# Mutating a nanobody against an Enterococcus monooxygenase

A phenylalanine, set on a helix between a lysine and an arginine, was the most distinctive residue of this site on the antibiotic biosynthesis monooxygenase from Enterococcus. The binder was a nanobody of 117 residues. All structures and outcomes here were computed, with variants judged by how their predicted interfaces rated and none by experiment.

Target sequence: MMYIVTNTIKVKTPFLERMTQQFLSSHTQSKMTDVPGFLGFEVFYRDVPDEADVSEVVALSRWESESDQLAWTQSDSFQSLHQHRKQAHEGKPKESPVLGNTVSRYYSAE

Starting nanobody: QVQLQESGGGLVQAGGSLRLSCAASGSNFEEYAMGWYRQAPGKQRELVAVIDGEITDYADSVKGRFTISRDNAKNTVYLQMDSLRPEDTAVYYCNAFRLLMWRHGYWGQGTQVTVSS

In silico complex, binder last:
Amino acid sequence: MMYIVTNTIKVKTPFLERMTQQFLSSHTQSKMTDVPGFLGFEVFYRDVPDEADVSEVVALSRWESESDQLAWTQSDSFQSLHQHRKQAHEGKPKESPVLGNTVSRYYSAE
Amino acid sequence: QVQLQESGGGLVQAGGSLRLSCAASGSNFEEYAMGWYRQAPGKQRELVAVIDGEITDYADSVKGRFTISRDNAKNTVYLQMDSLRPEDTAVYYCNAFRLLMWRHGYWGQGTQVTVSS
Repeated sequence: MMYIVTNTIKVKTPFLERMTQQFLSSHTQSKMTDVPGFLGFEVFYRDVPDEADVSEVVALSRWESESDQLAWTQSDSFQSLHQHRKQAHEGKPKESPVLGNTVSRYYSAE
Repeated sequence: QVQLQESGGGLVQAGGSLRLSCAASGSNFEEYAMGWYRQAPGKQRELVAVIDGEITDYADSVKGRFTISRDNAKNTVYLQMDSLRPEDTAVYYCNAFRLLMWRHGYWGQGTQVTVSS
């Protein structure tokens, strides 16, 4: 039984390839080899039906357990995001080349 | 860490042109997407133009009038603004972000652009 997390991201189509390459390069075998419970990472994409100039990227990670994935998310990523925000941000931009995301969590059916 | 400094804002007549510059400090400038945003009084900050590598995109309201470009040797991004209109009046902000960390980037202090009729 695996724990699976997907991050589904809408992005303006011209930026699709850069986003997929950045996901693949940031989750290489060498960068994730020592992460407890990590089992694999995959990237999928499509054009969004009926939305011109919008594409969707799915970043899927596989874990031995929910607690392993949680521990990973609570480490360096959280610290980096909070410190960067304190230094940089005065407004909440409505639009960027990244239009939004949804995180979903699953257990494998075997 | 990246620090950003905008310049080139000012007062201009409708139909005129301005060129904004944003100088970035820090390493790996080429790895950042660079954007120009603007905020008029009482409105939310909105995207005007963005560049990441060779890829650019523009808000519909500025297409054909504004051009974003970058010079990686000078760690600088530019916004050439032509055919300016009174509705382009705003504070213009430079933004640097990584595509995967799009919610949390670095911002400059802003430069005022005022377009008189």

Numbering runs sequentially along each chain, without an antibody scheme. In the starting model, that phenylalanine, F15, met the binder's CDR2 residues V50, D52, I55 and D57, and the two aspartates formed salt bridges with target R18 and K12, respectively. CDR3 reached from the same helix to the strand residues I9 and N101, while the framework lay along the target loop around P93.

Every mutation was made in the nanobody, and each variant was built on and compared with the best design so far, called the template.

## 1. I55V/H104N

With I55V/H104N, predicted binding was stronger. In CDR2, valine kept the contacts that isoleucine had made with target P14 and F15, despite being one carbon smaller. In CDR3, H104 had grazed target L81, and N104 instead brushed S80 and Q83. Binder L47 lost its contact with target S96, and binder M101 lost its own with L81. These changes did not explain the gain, and neither mutation could be credited alone. The variant became the template.

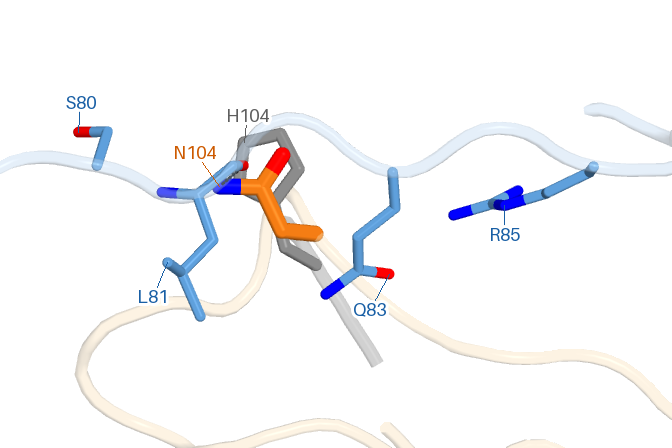
H104N near target S80, L81, Q83 and R85, with the old side chain in gray, the new one in orange and target residues in blue. Each close-up shows one of several predicted models, with close polar atoms joined by dashes; only those that persist from model to model count as bonds in the text.

## 2. L99V

L99V was expected to reduce affinity sharply. The CDR3 leucine had rested against target R18, M19 and V98, bridging the helix and the loop. With valine, no reliable binding arrangement emerged. Being shorter and branched next to the backbone, valine probably could not span that hydrophobic space.

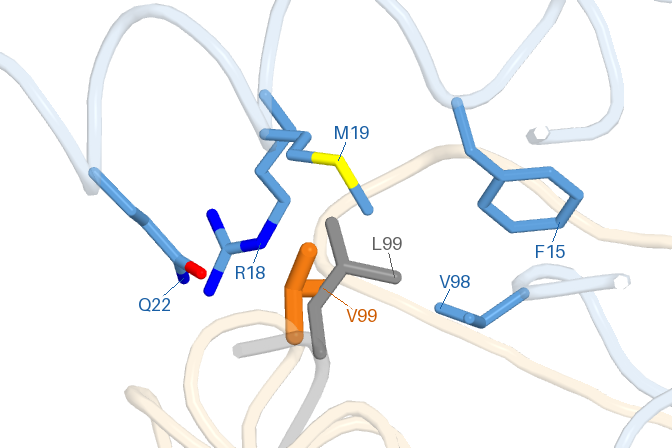
L99V with target F15, R18, M19, Q22 and V98.

## 3. F97I

Predicted binding was much weaker for F97I. Both side chains at this CDR3 position touched the target's P97, and binder L99 gained a contact with that proline too, so the contacts alone did not account for the drop. Aromatic rings stack well against proline, and the flat face of phenylalanine may have supplied a fit that isoleucine could not.

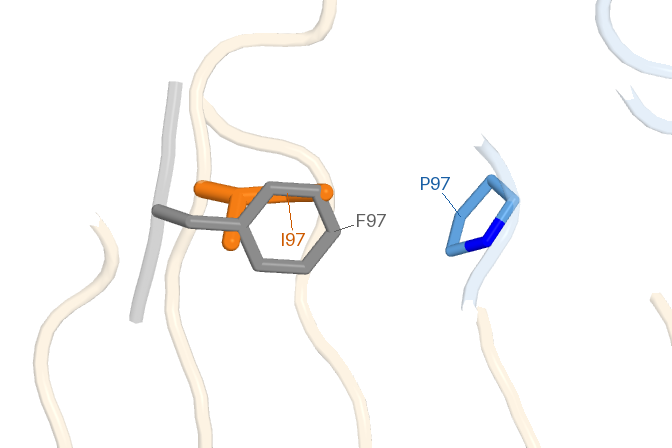
F97I beside target P97.

## 4. M101T/Y106N

The CDR3 pair M101T/Y106N brought a large fall in predicted affinity. M101 had only skimmed target S80, and T101 was similarly peripheral, near H82 and H89. Y106 had leaned on target Q83, whereas N106 found no lasting partner, and the nanobody moved on the surface. Losing the broad tyrosine ring was a plausible cause, but the paired mutations left that unresolved.

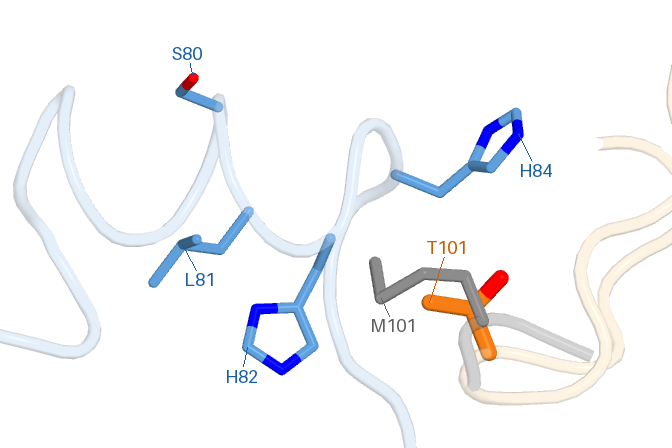
M101T near target S80, L81, H82 and H84.

## 5. D57Y/F97Y

D57Y/F97Y was expected to reduce affinity. In CDR2, Y57 lay against target K12 and F15 but gave up the aspartate's salt bridge to K12. In CDR3, Y97 made only glancing contact with target P97, where phenylalanine had sat firmly. New contacts from binder L99, M101 and W102, to target F15, H82 and G100 respectively, did not compensate. The lost charge pair, a hydroxyl that disturbed the fit against proline, or both could have been responsible.

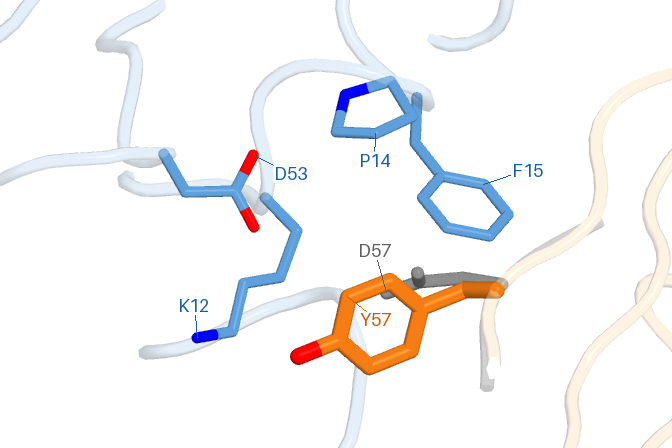
D57Y with target K12, P14, F15 and D53.

## 6. V55L/N104D

For V55L/N104D, predicted binding was far weaker. The template's V55 had touched target P14 and F15 from CDR2, and its N104 had sat loosely by S80 and Q83 in CDR3. The variant gave no dependable model of the complex, so there were no new contacts to compare. Leucine changed the branching at one position and aspartate added a charge at the other, and their effects could not be separated.

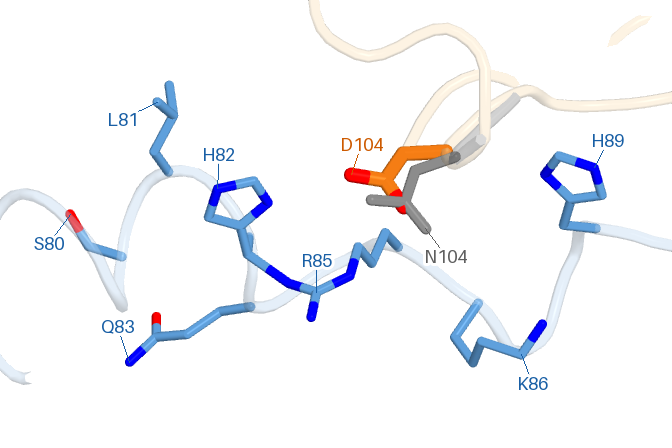
N104D near the target stretch that includes S80, H82, Q83, R85 and K86.

## 7. G105E

G105E left predicted binding essentially unchanged. The CDR3 glycine had made no consistent contact, while glutamate reached target K94 and formed a salt bridge. An exposed pair of flexible charged side chains often yields little, because both must give up water and mobility, and that may have applied here. The template kept its glycine.

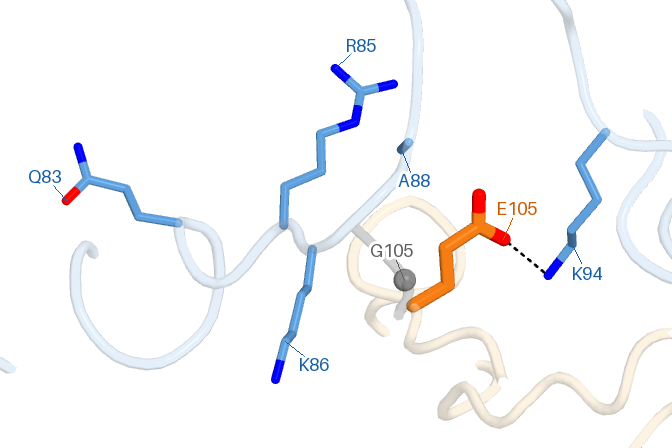
G105E with target Q83, R85, K86, A88 and K94.

## 8. V50M

Predicted binding was weaker with V50M. Methionine touched the same target residues as the CDR2 valine, F15 and P97, but the nanobody settled in a shifted position, with binder M101 now against target H82 and binder N104 against H84. The space between F15 and P97 seemed to suit a compact side chain, and the longer methionine may have nudged the partners out of register.

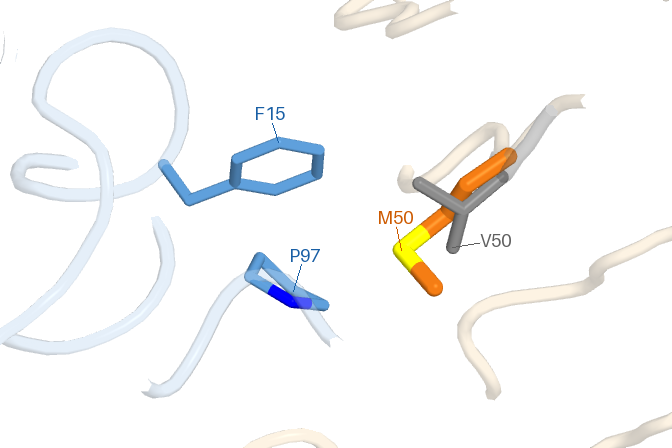
V50M next to target F15 and P97.

## 9. M101D

M101D was expected to enhance affinity. The CDR3 position stayed at the rim, trading a light touch on target S80 for one on H82. More changed elsewhere: binder Y37 and N95 gained contacts with target K94, and binder L47 regained S96. Binder L99 drew away from target V98, and binder D57 no longer sat near the like charge of target D53.

Aspartate may have suited a largely exposed position better than methionine and helped the nanobody seat against the K94 loop, though its own contacts did not explain the gain. This variant became the template, carrying I55V/M101D/H104N.

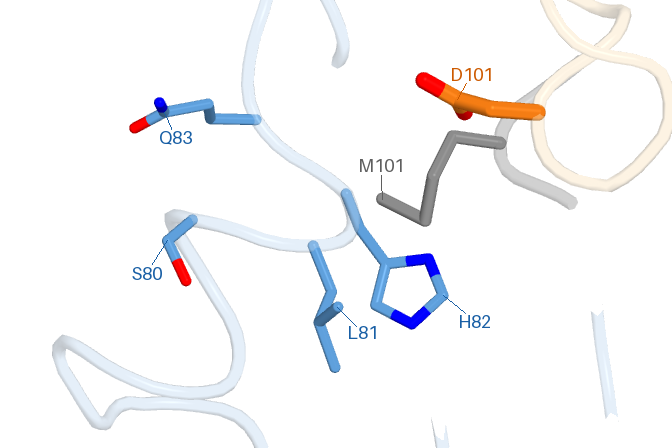
M101D near target S80, L81, H82 and Q83.

## 10. G105P

G105P lowered the predicted affinity. Glycine had just reached target R85, and proline had no steady partner. The contacts of binder Y37 and N95 with target K94 disappeared, as did that of binder L47 with S96. Since glutamate had been tolerated here on the earlier template, proline's rigid backbone was a likelier cause than the mere presence of a side chain.

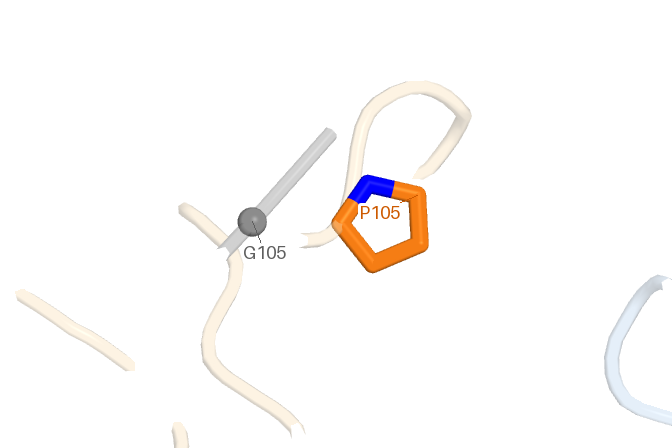
G105P, with no target residue close enough to be drawn.

## 11. L99Y

With L99Y, predicted binding was weaker. Tyrosine kept leucine's contacts with target F15, R18 and M19 and the backbone hydrogen bond to Q22, and added side-chain contact with Q22 and V98. However, the nanobody shifted. Binder Y37 slid from target K94 to P93, and binder L47 lost its backbone hydrogen bond to E95 and its contact with S96. Binder E31 and Y106 picked up target Q22 and R85, respectively.

The larger ring apparently fitted only at the expense of the framework's hold on the loop. Together with L99V, this suggested a space sized for leucine.

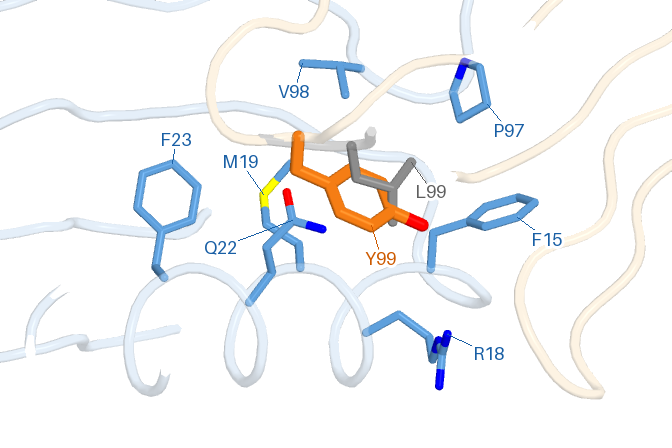
L99Y among target F15, R18, M19, Q22, F23, P97 and V98.

## 12. V55F/L100K

A steep loss of affinity was predicted for V55F/L100K. V55 had touched target P14 and F15, while L100 in CDR3 had lain against Q22 and F23 with a backbone hydrogen bond to Q22. The variant could not be placed on the target with confidence. Phenylalanine might have crowded the first site, and lysine might have brought charge against the F23 ring, but neither was tested alone.

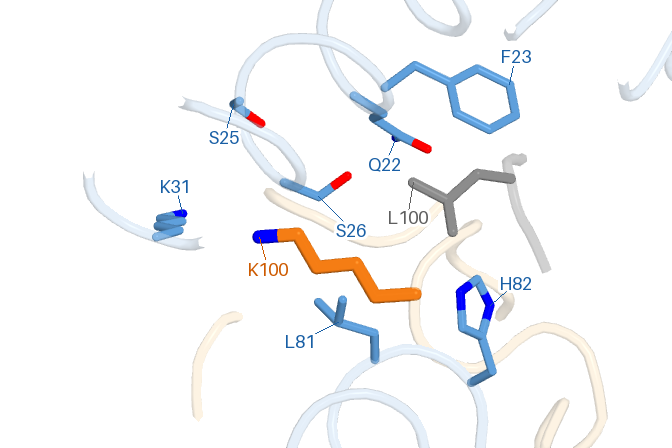
L100K, with the variant laid onto the earlier design's pose, near target Q22, F23, S26, L81 and H82.

## 13. V55D

V55D made predicted binding much weaker. The nanobody adopted a different pose altogether, in which D55 had left target P14 and F15 and lay against K94, E95 and S96. A carboxylate was probably a poor partner for the nonpolar proline and phenylalanine rings, and it added a negative charge to a CDR2 already bearing D52 and D57.

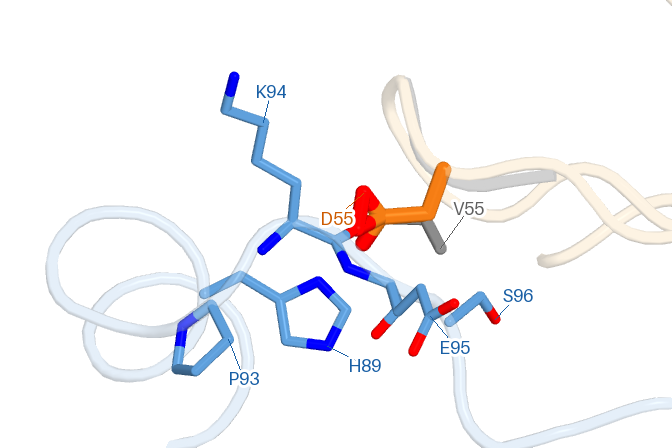
V55D, with the old binder laid onto the new pose, near target H89, P93, K94, E95 and S96.

## 14. L100Y

L100Y was expected to reduce affinity. Tyrosine still contacted target Q22 and F23, but the backbone hydrogen bond to Q22 at this position was lost, and binder E31 formed one instead. Farther away, binder N95 lost its contact with target K94, and binder N104 lost its backbone hydrogen bond to that residue. The bulkier ring may have displaced CDR3 enough to loosen its hold on the loop.

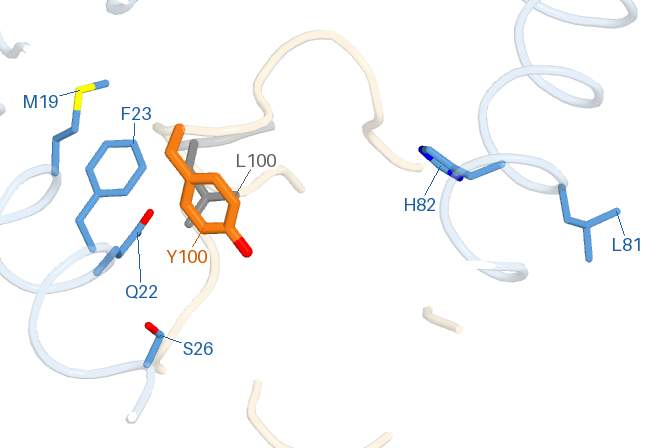
L100Y with target M19, Q22, F23, S26, L81 and H82.

## 15. V50G

Predicted binding was far weaker for V50G. Valine had touched both F15 and P97 of the target, whereas glycine made no persistent contact and the nanobody docked in another way. Removing the side chain presumably emptied a central hydrophobic space. With methionine also disfavored, the position appeared to need a nonpolar group of about valine's size.

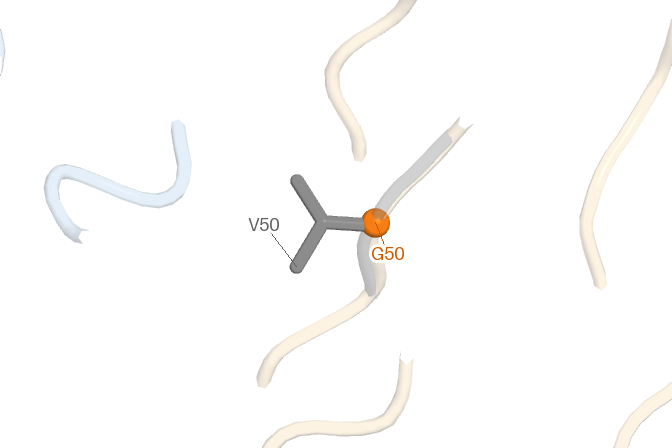
V50G, with the old binder laid onto the new pose and no target residue close enough to be drawn.

## 16. W102K

W102K was expected to reduce affinity greatly. The CDR3 tryptophan had covered target I9, V98 and N101 and made a backbone hydrogen bond to K94. Lysine kept V98 and hydrogen-bonded to N101, but lost I9 and the bond to K94. The nanobody shifted, and binder Y37, N95 and F97 all let go of target K94, while binder L99 gained target P97 and V98 and binder L100 gained M19. A thin, charged chain was probably no substitute for a broad ring on this partly hydrophobic patch.

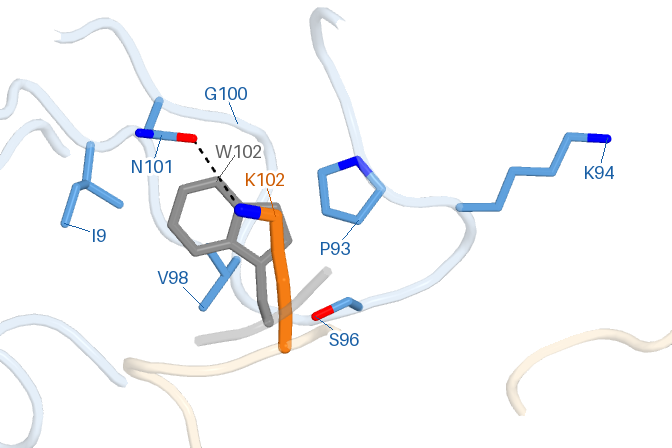
W102K with target I9, P93, K94, S96, V98, G100 and N101.

## 17. W102F/N104L

For W102F/N104L, predicted binding was again much weaker. F102 preserved the contacts with target I9, V98 and N101, but not the backbone hydrogen bond to K94. N104 had rested against target H84 and R85 and also bonded to K94 through the backbone, whereas L104 held no stable contact. Binder Y37 and N95 lost K94, and binder L47 lost S96. Both mutations removed a polar group, which may have freed the target loop, but their shares of the loss were unknown.

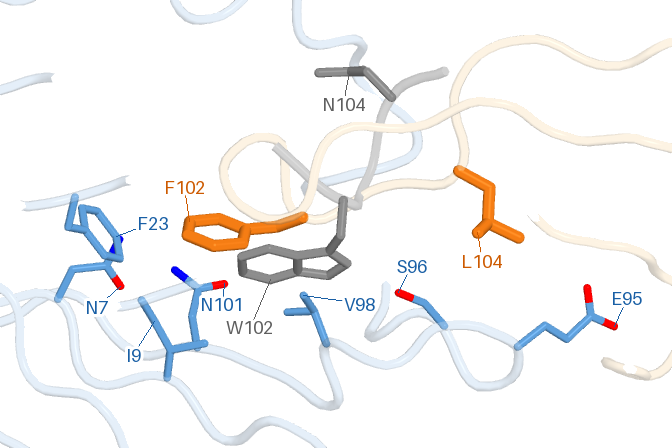
W102F/N104L, with target N7, I9, F23, E95, S96, V98 and N101.

## The final design and what the site favored

The best design overall was variant 9, carrying I55V/M101D/H104N. Its predicted binding was much stronger than that of the starting nanobody, and its interface was modelled with moderate confidence.

Final nanobody: QVQLQESGGGLVQAGGSLRLSCAASGSNFEEYAMGWYRQAPGKQRELVAVIDGEVTDYADSVKGRFTISRDNAKNTVYLQMDSLRPEDTAVYYCNAFRLLDWRNGYWGQGTQVTVSS

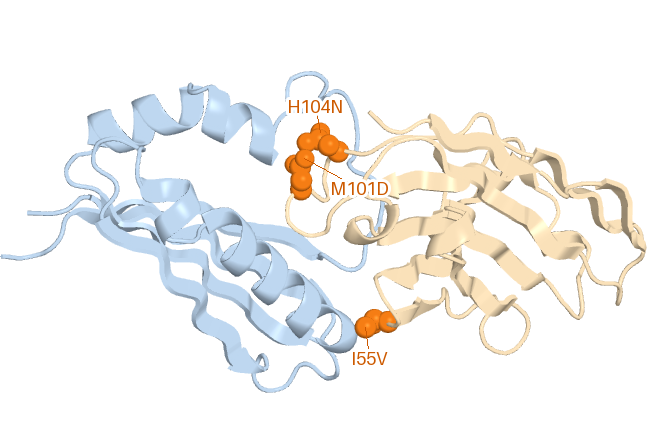
The whole final complex, with the target in pale blue, the nanobody in pale orange and the side chains that differ from the start as orange spheres.

The predictions favored closely sized nonpolar side chains at the center of the interface. On the binder, these were valine at 50 between target F15 and P97, valine at 55 against P14 and F15, phenylalanine at 97 against P97, and leucines at 99 and 100 along the helix from F15 to F23. Tryptophan was preferred at 102, over target I9, V98 and N101. Binder D52 and D57 complemented target R18 and K12, although neither aspartate was changed on its own.

At the rim, the favored design had small polar residues, D101 and N104, near the target's H82 to R85 stretch, with Y106 against H84. Its Y37, L47, N95, F97, W102, N104 and W107 together held the target loop from K94 to P97, and several variants with weaker predicted binding lost part of that hold.

The predictions argued against shrinking or enlarging the side chains at binder positions 50 and 99, adding bulk at 100, replacing the ring at 97 with isoleucine, placing aspartate at 55 or lysine at 102, and putting proline at 105. An extra salt bridge at the edge brought no predicted benefit, and additional contacts did not help when the nanobody had to shift to make them.